# A nanobody against a DUF2237 protein, mutation by mutation

A loop proline is the landmark of this site on the target, a DUF2237 domain-containing protein. Hydrophobic side chains from the nanobody's CDR1 and CDR3 gather around its ring, while the middle of CDR3 reaches toward a nearby strand.

Target sequence: MTDSEDRNVEGDALEPCSTDPETGYLRDGNCRHLARDPGRHEVCAVLTDEFLSFSRAQGNDLVTPRPEMNFPGLEPGDRWCLCLPRWIEAKAAGVAPPVVLAATNESVLEAVDHETLREYAAD

Starting nanobody: EVQLVESGGGLVQPGGSLRLSCAASGFIMRLYWNSWVRQAPGKGLEWIGRIDYDGDTDYNPSLKSLVTISRDNSKNTLYLQMNSLRAEDTATYYCARLDVDDPGGEFFFSIWGQGTTVTVSS

Co-folded model of the target and the binder:
């Protein structure tokens, strides 16, 4: 097993986002930056009712379980490694969920500056 | 609104070259995988290749020697360079944005351009 060498947006070692539900493109709990992940599941977000409804309307159904993909269906309060473009579109619509900075990949900084992410920090 | 608009098609002689453009509006193209796909008259869709968000490319092995995909992030524009064109390369060429849902693993091309037609004729 290879431990993550990814860093978070604070410049420290990337922390796990969630193991219950088990999140991440690899379902290993981590919001890794992976060249073969077209979705860029790199933003550790604390889901809200408003975001889940919005994202479902945008074709990103996070509520319905998909066992064939090891996807349990999510509820408000769950942490999930969201696709970076999905978080960005939610922010543009005023419904972006809070983010866990320590568990959010530094690669996100190429598209969203650190100060903006801090405005959404889940503390 | 989210849009892709192809341009640069036309009539070209066998052995010629052509560069197609695909201008994106309403989204940041670099955040996605973007692809070129073509459809010859009376045929199905044929995938040409893609460019990922890091700028890495992957091509249909049968076309790899004839095509180059590139992107200009400052113009939010994708390009397809085609060389040594043959009559069988006559087709409508589309660009498409790859979308993925958060559960992962499901890909779909949700946004397509209208296409630009390339005719290779002697």

Nothing here is measured: the structures and effects on binding are a prediction model's presumably reasonable guesses. Numbering runs sequentially along each chain, without an antibody scheme. Each variant is built on the template, the best design so far.

## R30F+F108Y

In CDR1, R30 forms a salt bridge with target E110 and hydrogen-bonds to its backbone, but lies near the like charge of target R40. F108 in CDR3 has no stable contact. The variant comes out about level in the prediction and is not kept. F30 rests against E110, and Y108 only grazes target G59 and R86. Lost attraction and relieved repulsion may roughly cancel.

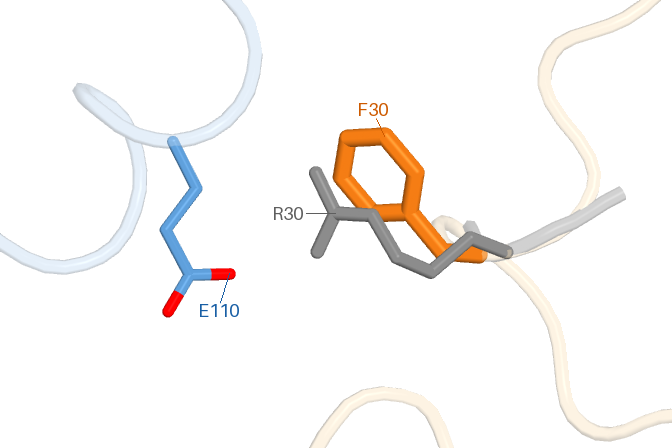
R30F beside target E110, with the old side chain gray, the new one orange and the target blue. Only one of the repeated predictions is pictured each time, with dashes for its possible hydrogen bonds; only those that persist from model to model count as bonds in the text.

## W33F+D102E

W33 in CDR1 lies against target R36 and the landmark proline, P38. D102 in CDR3 nestles among target N60, L62, W80, L82 and C83, hydrogen-bonding to N60 and the C83 backbone. This pair is expected to reduce affinity and is dropped. The model cannot place the nanobody reliably, so contacts offer no explanation.

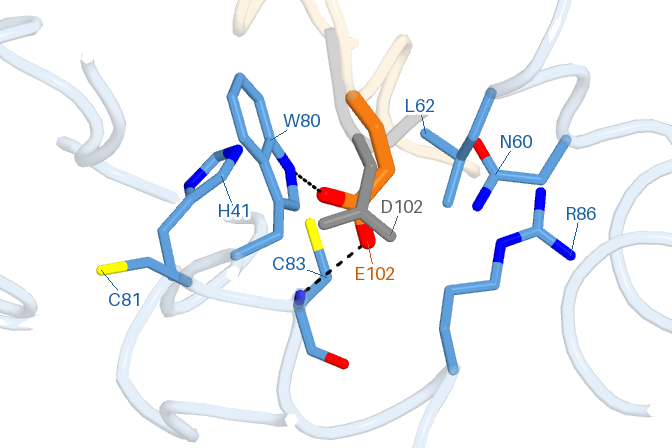
D102E with target H41, N60, W80 and C83.

## R30F+G104S

R30, the partner of target E110, changes along with G104, which brushes target M69. Predicted affinity is essentially unchanged, and the template stays. S104 now leans on M69, while F30 only skims target E110 and A111. Gains elsewhere may offset losses such as the side-chain hydrogen bond from D102 to target N60.

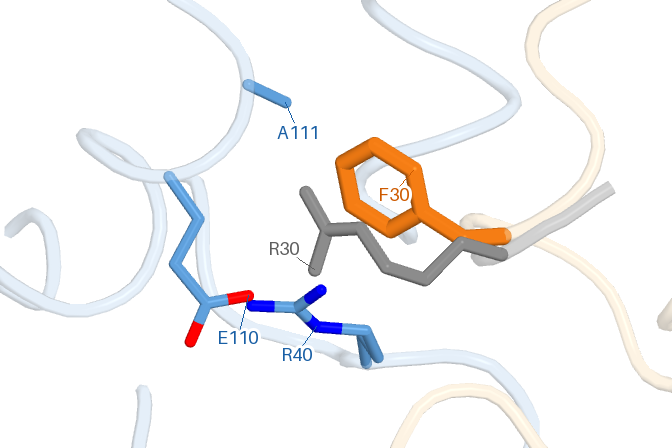
R30F near target R40, E110 and A111.

## P103V+G105L

In CDR3, P103 touches target F71 and makes a backbone hydrogen bond to target R27, while G105 has no lasting contact. The variant comes out far ahead in the prediction and becomes the template.

V103 preserves the proline's contacts, and L105 settles against target M69. The neighboring backbone gains hydrogen bonds, from D101 to target H41 and from D102 to target W80. Leucine suits a greasy methionine, and replacing proline and glycine may let the loop seat better, but the two contributions cannot be separated.

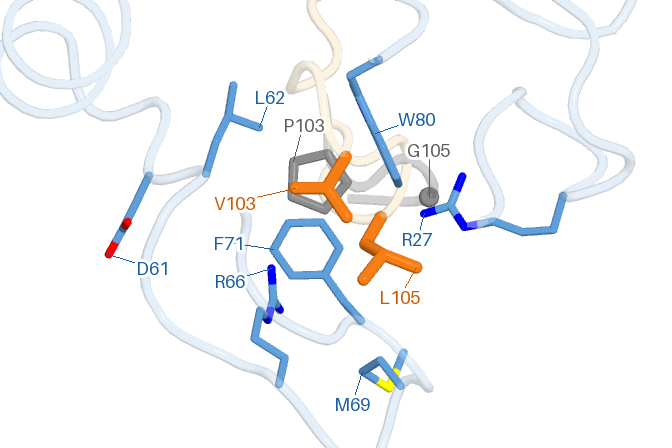
P103V+G105L with target R27, M69, F71 and W80.

## I28L+D102E

I28 in CDR1 makes no consistent contact, whereas D102 sits in the pocket between target N60 and C83. A large reduction in affinity is expected, so neither mutation is kept. E102 still bonds to the C83 backbone but loses the hydrogen bonds to target H41, N60 and W80. L28 remains disengaged, making glutamate's extra methylene the likelier cause.

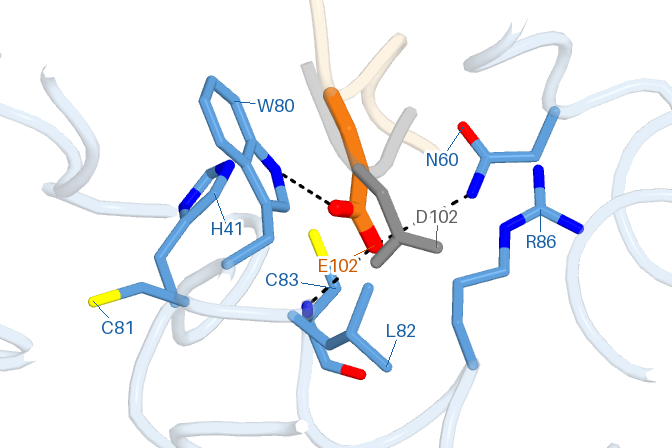
D102E among target H41, N60, W80 and C83.

## R30F+Y53T

R30 still pairs with target E110. Y53 in CDR2 lies against target H33 and R40 and hydrogen-bonds to the target backbone at L34 and D37. Together the mutations are expected to enhance affinity, and this becomes the template.

F30 rests on E110, and T53 retains only the R40 contact. Meanwhile D54 gains a hydrogen bond to target H33, and V100 reaches target H41. The smaller threonine may let its neighbors approach. R30F appeared earlier in level variants, which hints at a role for Y53T, but the template and partners differed.

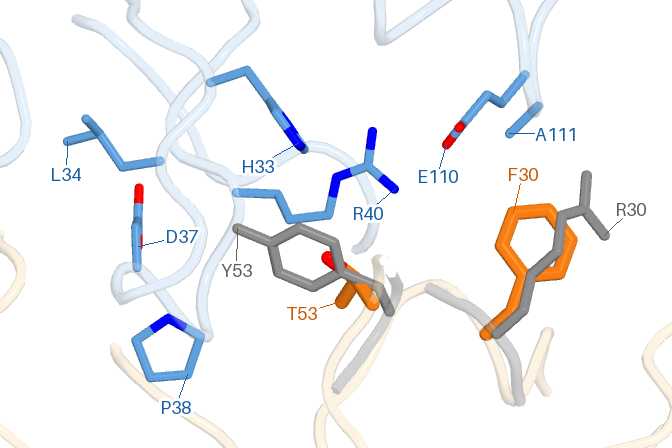
R30F+Y53T with target H33, D37, R40 and E110.

## W33F+D102E

This pair returns on the current template, where W33 covers target R36 and P38 and D102 occupies its pocket. It comes out far behind in the prediction and is discarded. F33 keeps both contacts and adds target D37. E102 gains a salt bridge to target R86 but loses its backbone bond to target W80 and side-chain bond to target N60. Fit may matter more here than an added charge pair.

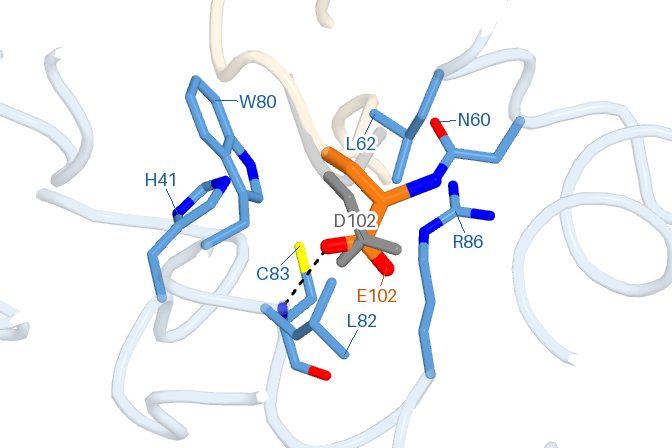
D102E with target N60, W80, C83 and R86.

## W33F+V100I

W33 and V100 both touch target P38. V100 also meets target G39 and H41, and its backbone bonds to target R86. Affinity is expected to fall sharply, so the template stands. F33 again adds target D37, but I100 loses G39, and nanobody F107 leaves target Y25. A bulkier side chain may sit poorly against this target loop.

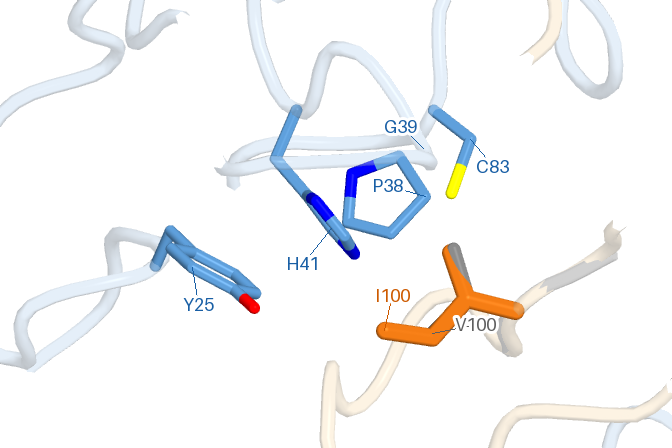
V100I beside target Y25, P38, G39 and H41.

## D54V+D102E

D54 hydrogen-bonds to target H33, and D102 to target H41, N60, W80 and C83. The prediction puts this variant far behind, and it is set aside. V54 trades its hydrogen bond for contact with target A35. E102 holds most pocket contacts, though not W80, while V100 and D101 lose backbone bonds to the target. Accommodating glutamate may displace the adjoining loop.

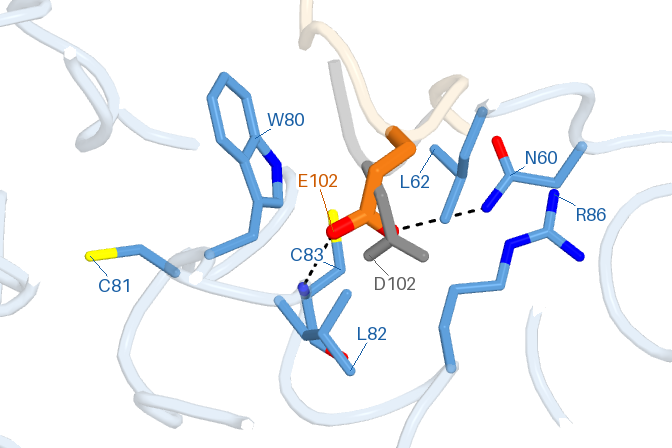
D102E amid target N60, L62, W80 and C83.

## V100I+G104S

V100 fits against target P38, G39 and H41, while G104 now lightly touches target Y25 and H41. These mutations are expected to reduce affinity greatly and are not carried forward. I100 exchanges G39 for Y25, and S104 meets target M69. D101 and D102 lose their backbone bonds to target H41 as other bonds form, suggesting a less favorable seating of CDR3.

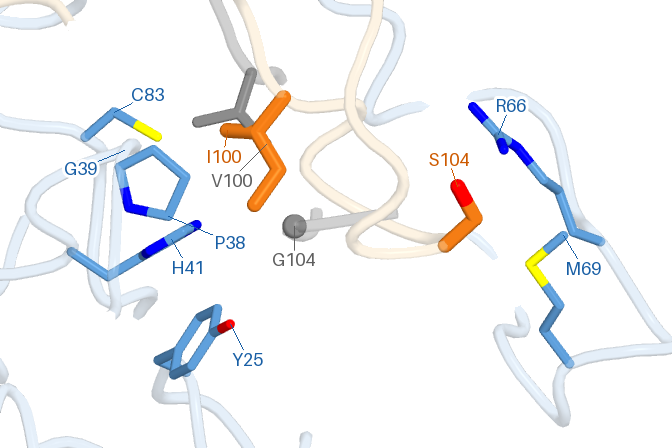
V100I+G104S with target Y25, G39, H41 and M69.

## V100I+D102E

Here the valine on target P38, G39 and H41 and the aspartate beside target C83 each grow by a carbon. The variant falls far behind the template in the prediction and is dropped. I100 retains only P38. E102 stays in the pocket, but L105 shifts from target M69 to Y25, and E106 loses its salt bridge to target R66. The added bulk probably rearranges the loop.

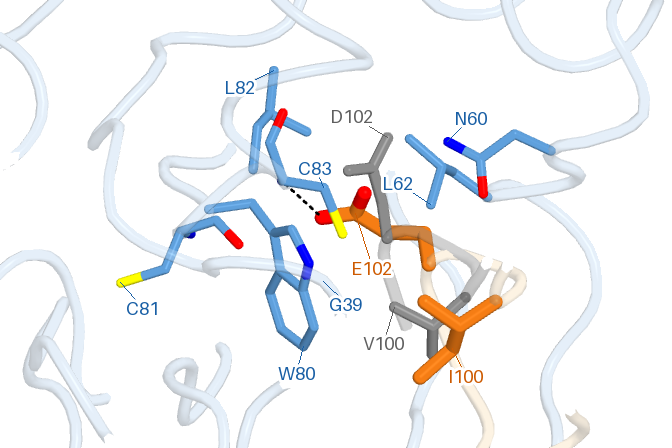
V100I+D102E near target G39, N60, W80 and C83.

## D54V+V100I

D54 bonds to target H33, and V100 lies along the target's P38 loop. Much lower affinity is expected, leaving the template in place. V54 hardly reaches H33, I100 loses target G39, and F107 again parts from target Y25. Both the missing hydrogen bond and crowding by isoleucine could contribute.

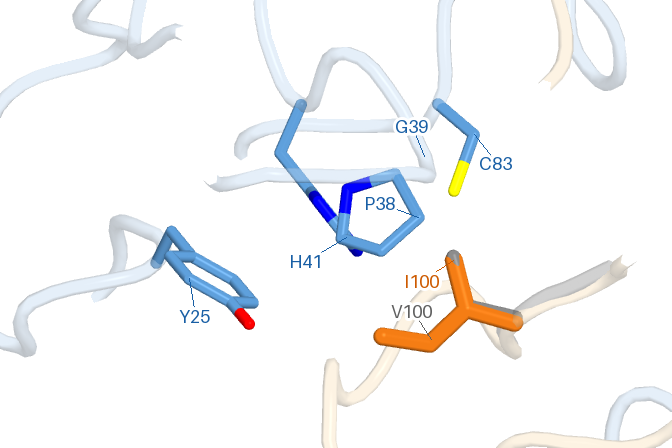
V100I with target Y25, P38, G39 and H41.

## L98E+V100I

L98 and V100 both present hydrocarbon to target P38. In the prediction this pair lands far behind, and it is not retained. E98 has no stable contact, while I100 again loses target G39 and F107 loses target Y25. A carboxylate is presumably a poor partner for a proline ring, although its cost is not isolated.

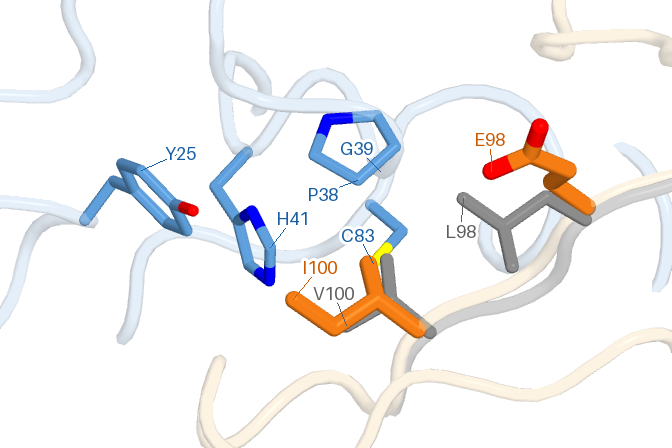
L98E+V100I around target Y25, P38 and G39.

## W33L+D101G

W33 spans target R36 and P38. D101 forms a salt bridge with target R66 and a backbone bond with target H41. The change is expected to reduce affinity substantially, so the template holds. L33 touches only P38, and G101 keeps only the backbone bond. Nanobody Y32 and R97 pick up target E89, apparently too little to repay the reduced packing, lost salt bridge and likely looser loop.

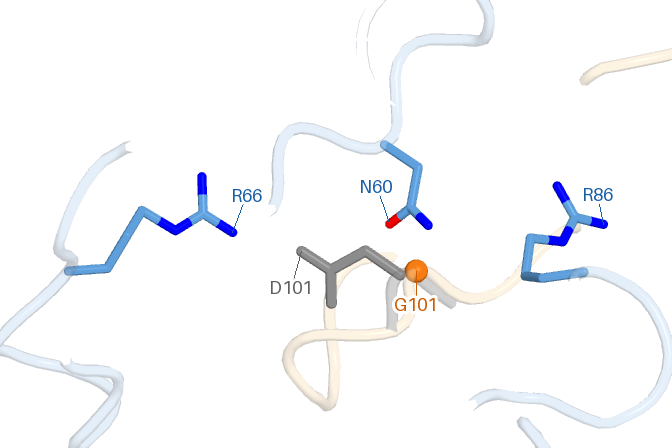
D101G with target N60, R66 and R86.

## L31V+D102F

L31 in CDR1 contacts target L84, P85 and A111, and D102 is hydrogen-bonded into its pocket. This variant comes out far behind in the prediction and is not adopted. The shorter V31 loses A111. F102 lies against target F51, F54, S55 and R86, with only a backbone hydrogen bond to target C83, and D101 loses its links to target H41 and R66. Aromatic packing seems a poor substitute for the polar network.

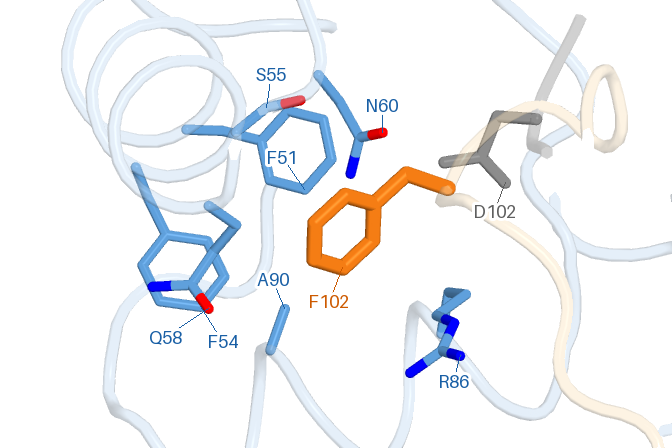
D102F with target F51, F54, S55 and R86.

## R30F+Y53T+P103V+G105L

The best design carries these four mutations and comes out far ahead of the start in the prediction, with a confidently modelled interface.

Final nanobody: EVQLVESGGGLVQPGGSLRLSCAASGFIMFLYWNSWVRQAPGKGLEWIGRIDTDGDTDYNPSLKSLVTISRDNSKNTLYLQMNSLRAEDTATYYCARLDVDDVGLEFFFSIWGQGTTVTVSS

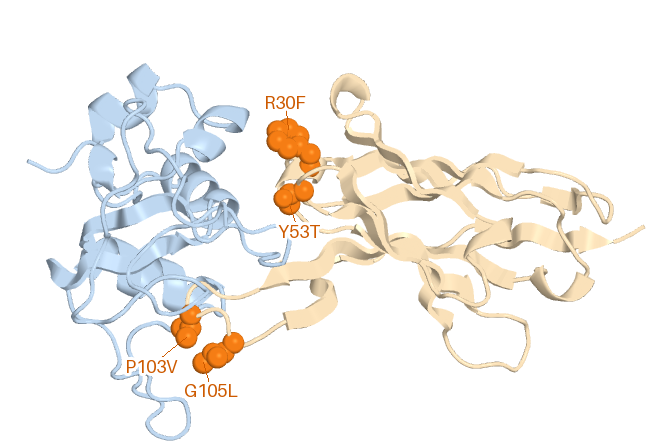
The whole complex, with the target pale blue, the nanobody pale orange and the R30F, Y53T, P103V and G105L side chains as orange spheres.

## What this target wants

The predictions favor a closely fitted CDR3: a short aspartate at 102 between target N60 and C83, a compact valine at 100 against target P38, G39 and H41, and the hydrophobic pair V103 and L105 on target F71 and M69. Acidic side chains meet the flanking arginines, D99 with target R86, and D101 and E106 with target R66.

Around that core, nanobody W33, L98 and F107 give target P38 a hydrophobic cover, and L31 rests on a nonpolar helical patch. F30 with the small T53 is favored as a pair, with polar D54 bonding to target H33.

The changes to avoid are glutamate or phenylalanine at 102, isoleucine at 100, smaller residues at 33 and valine at 54. Every variant carrying one comes out behind in the prediction, as do those with L31V, L98E or D101G. All were tried in pairs, so the case is strongest against D102E and V100I, which are expected to reduce affinity alongside every partner tried.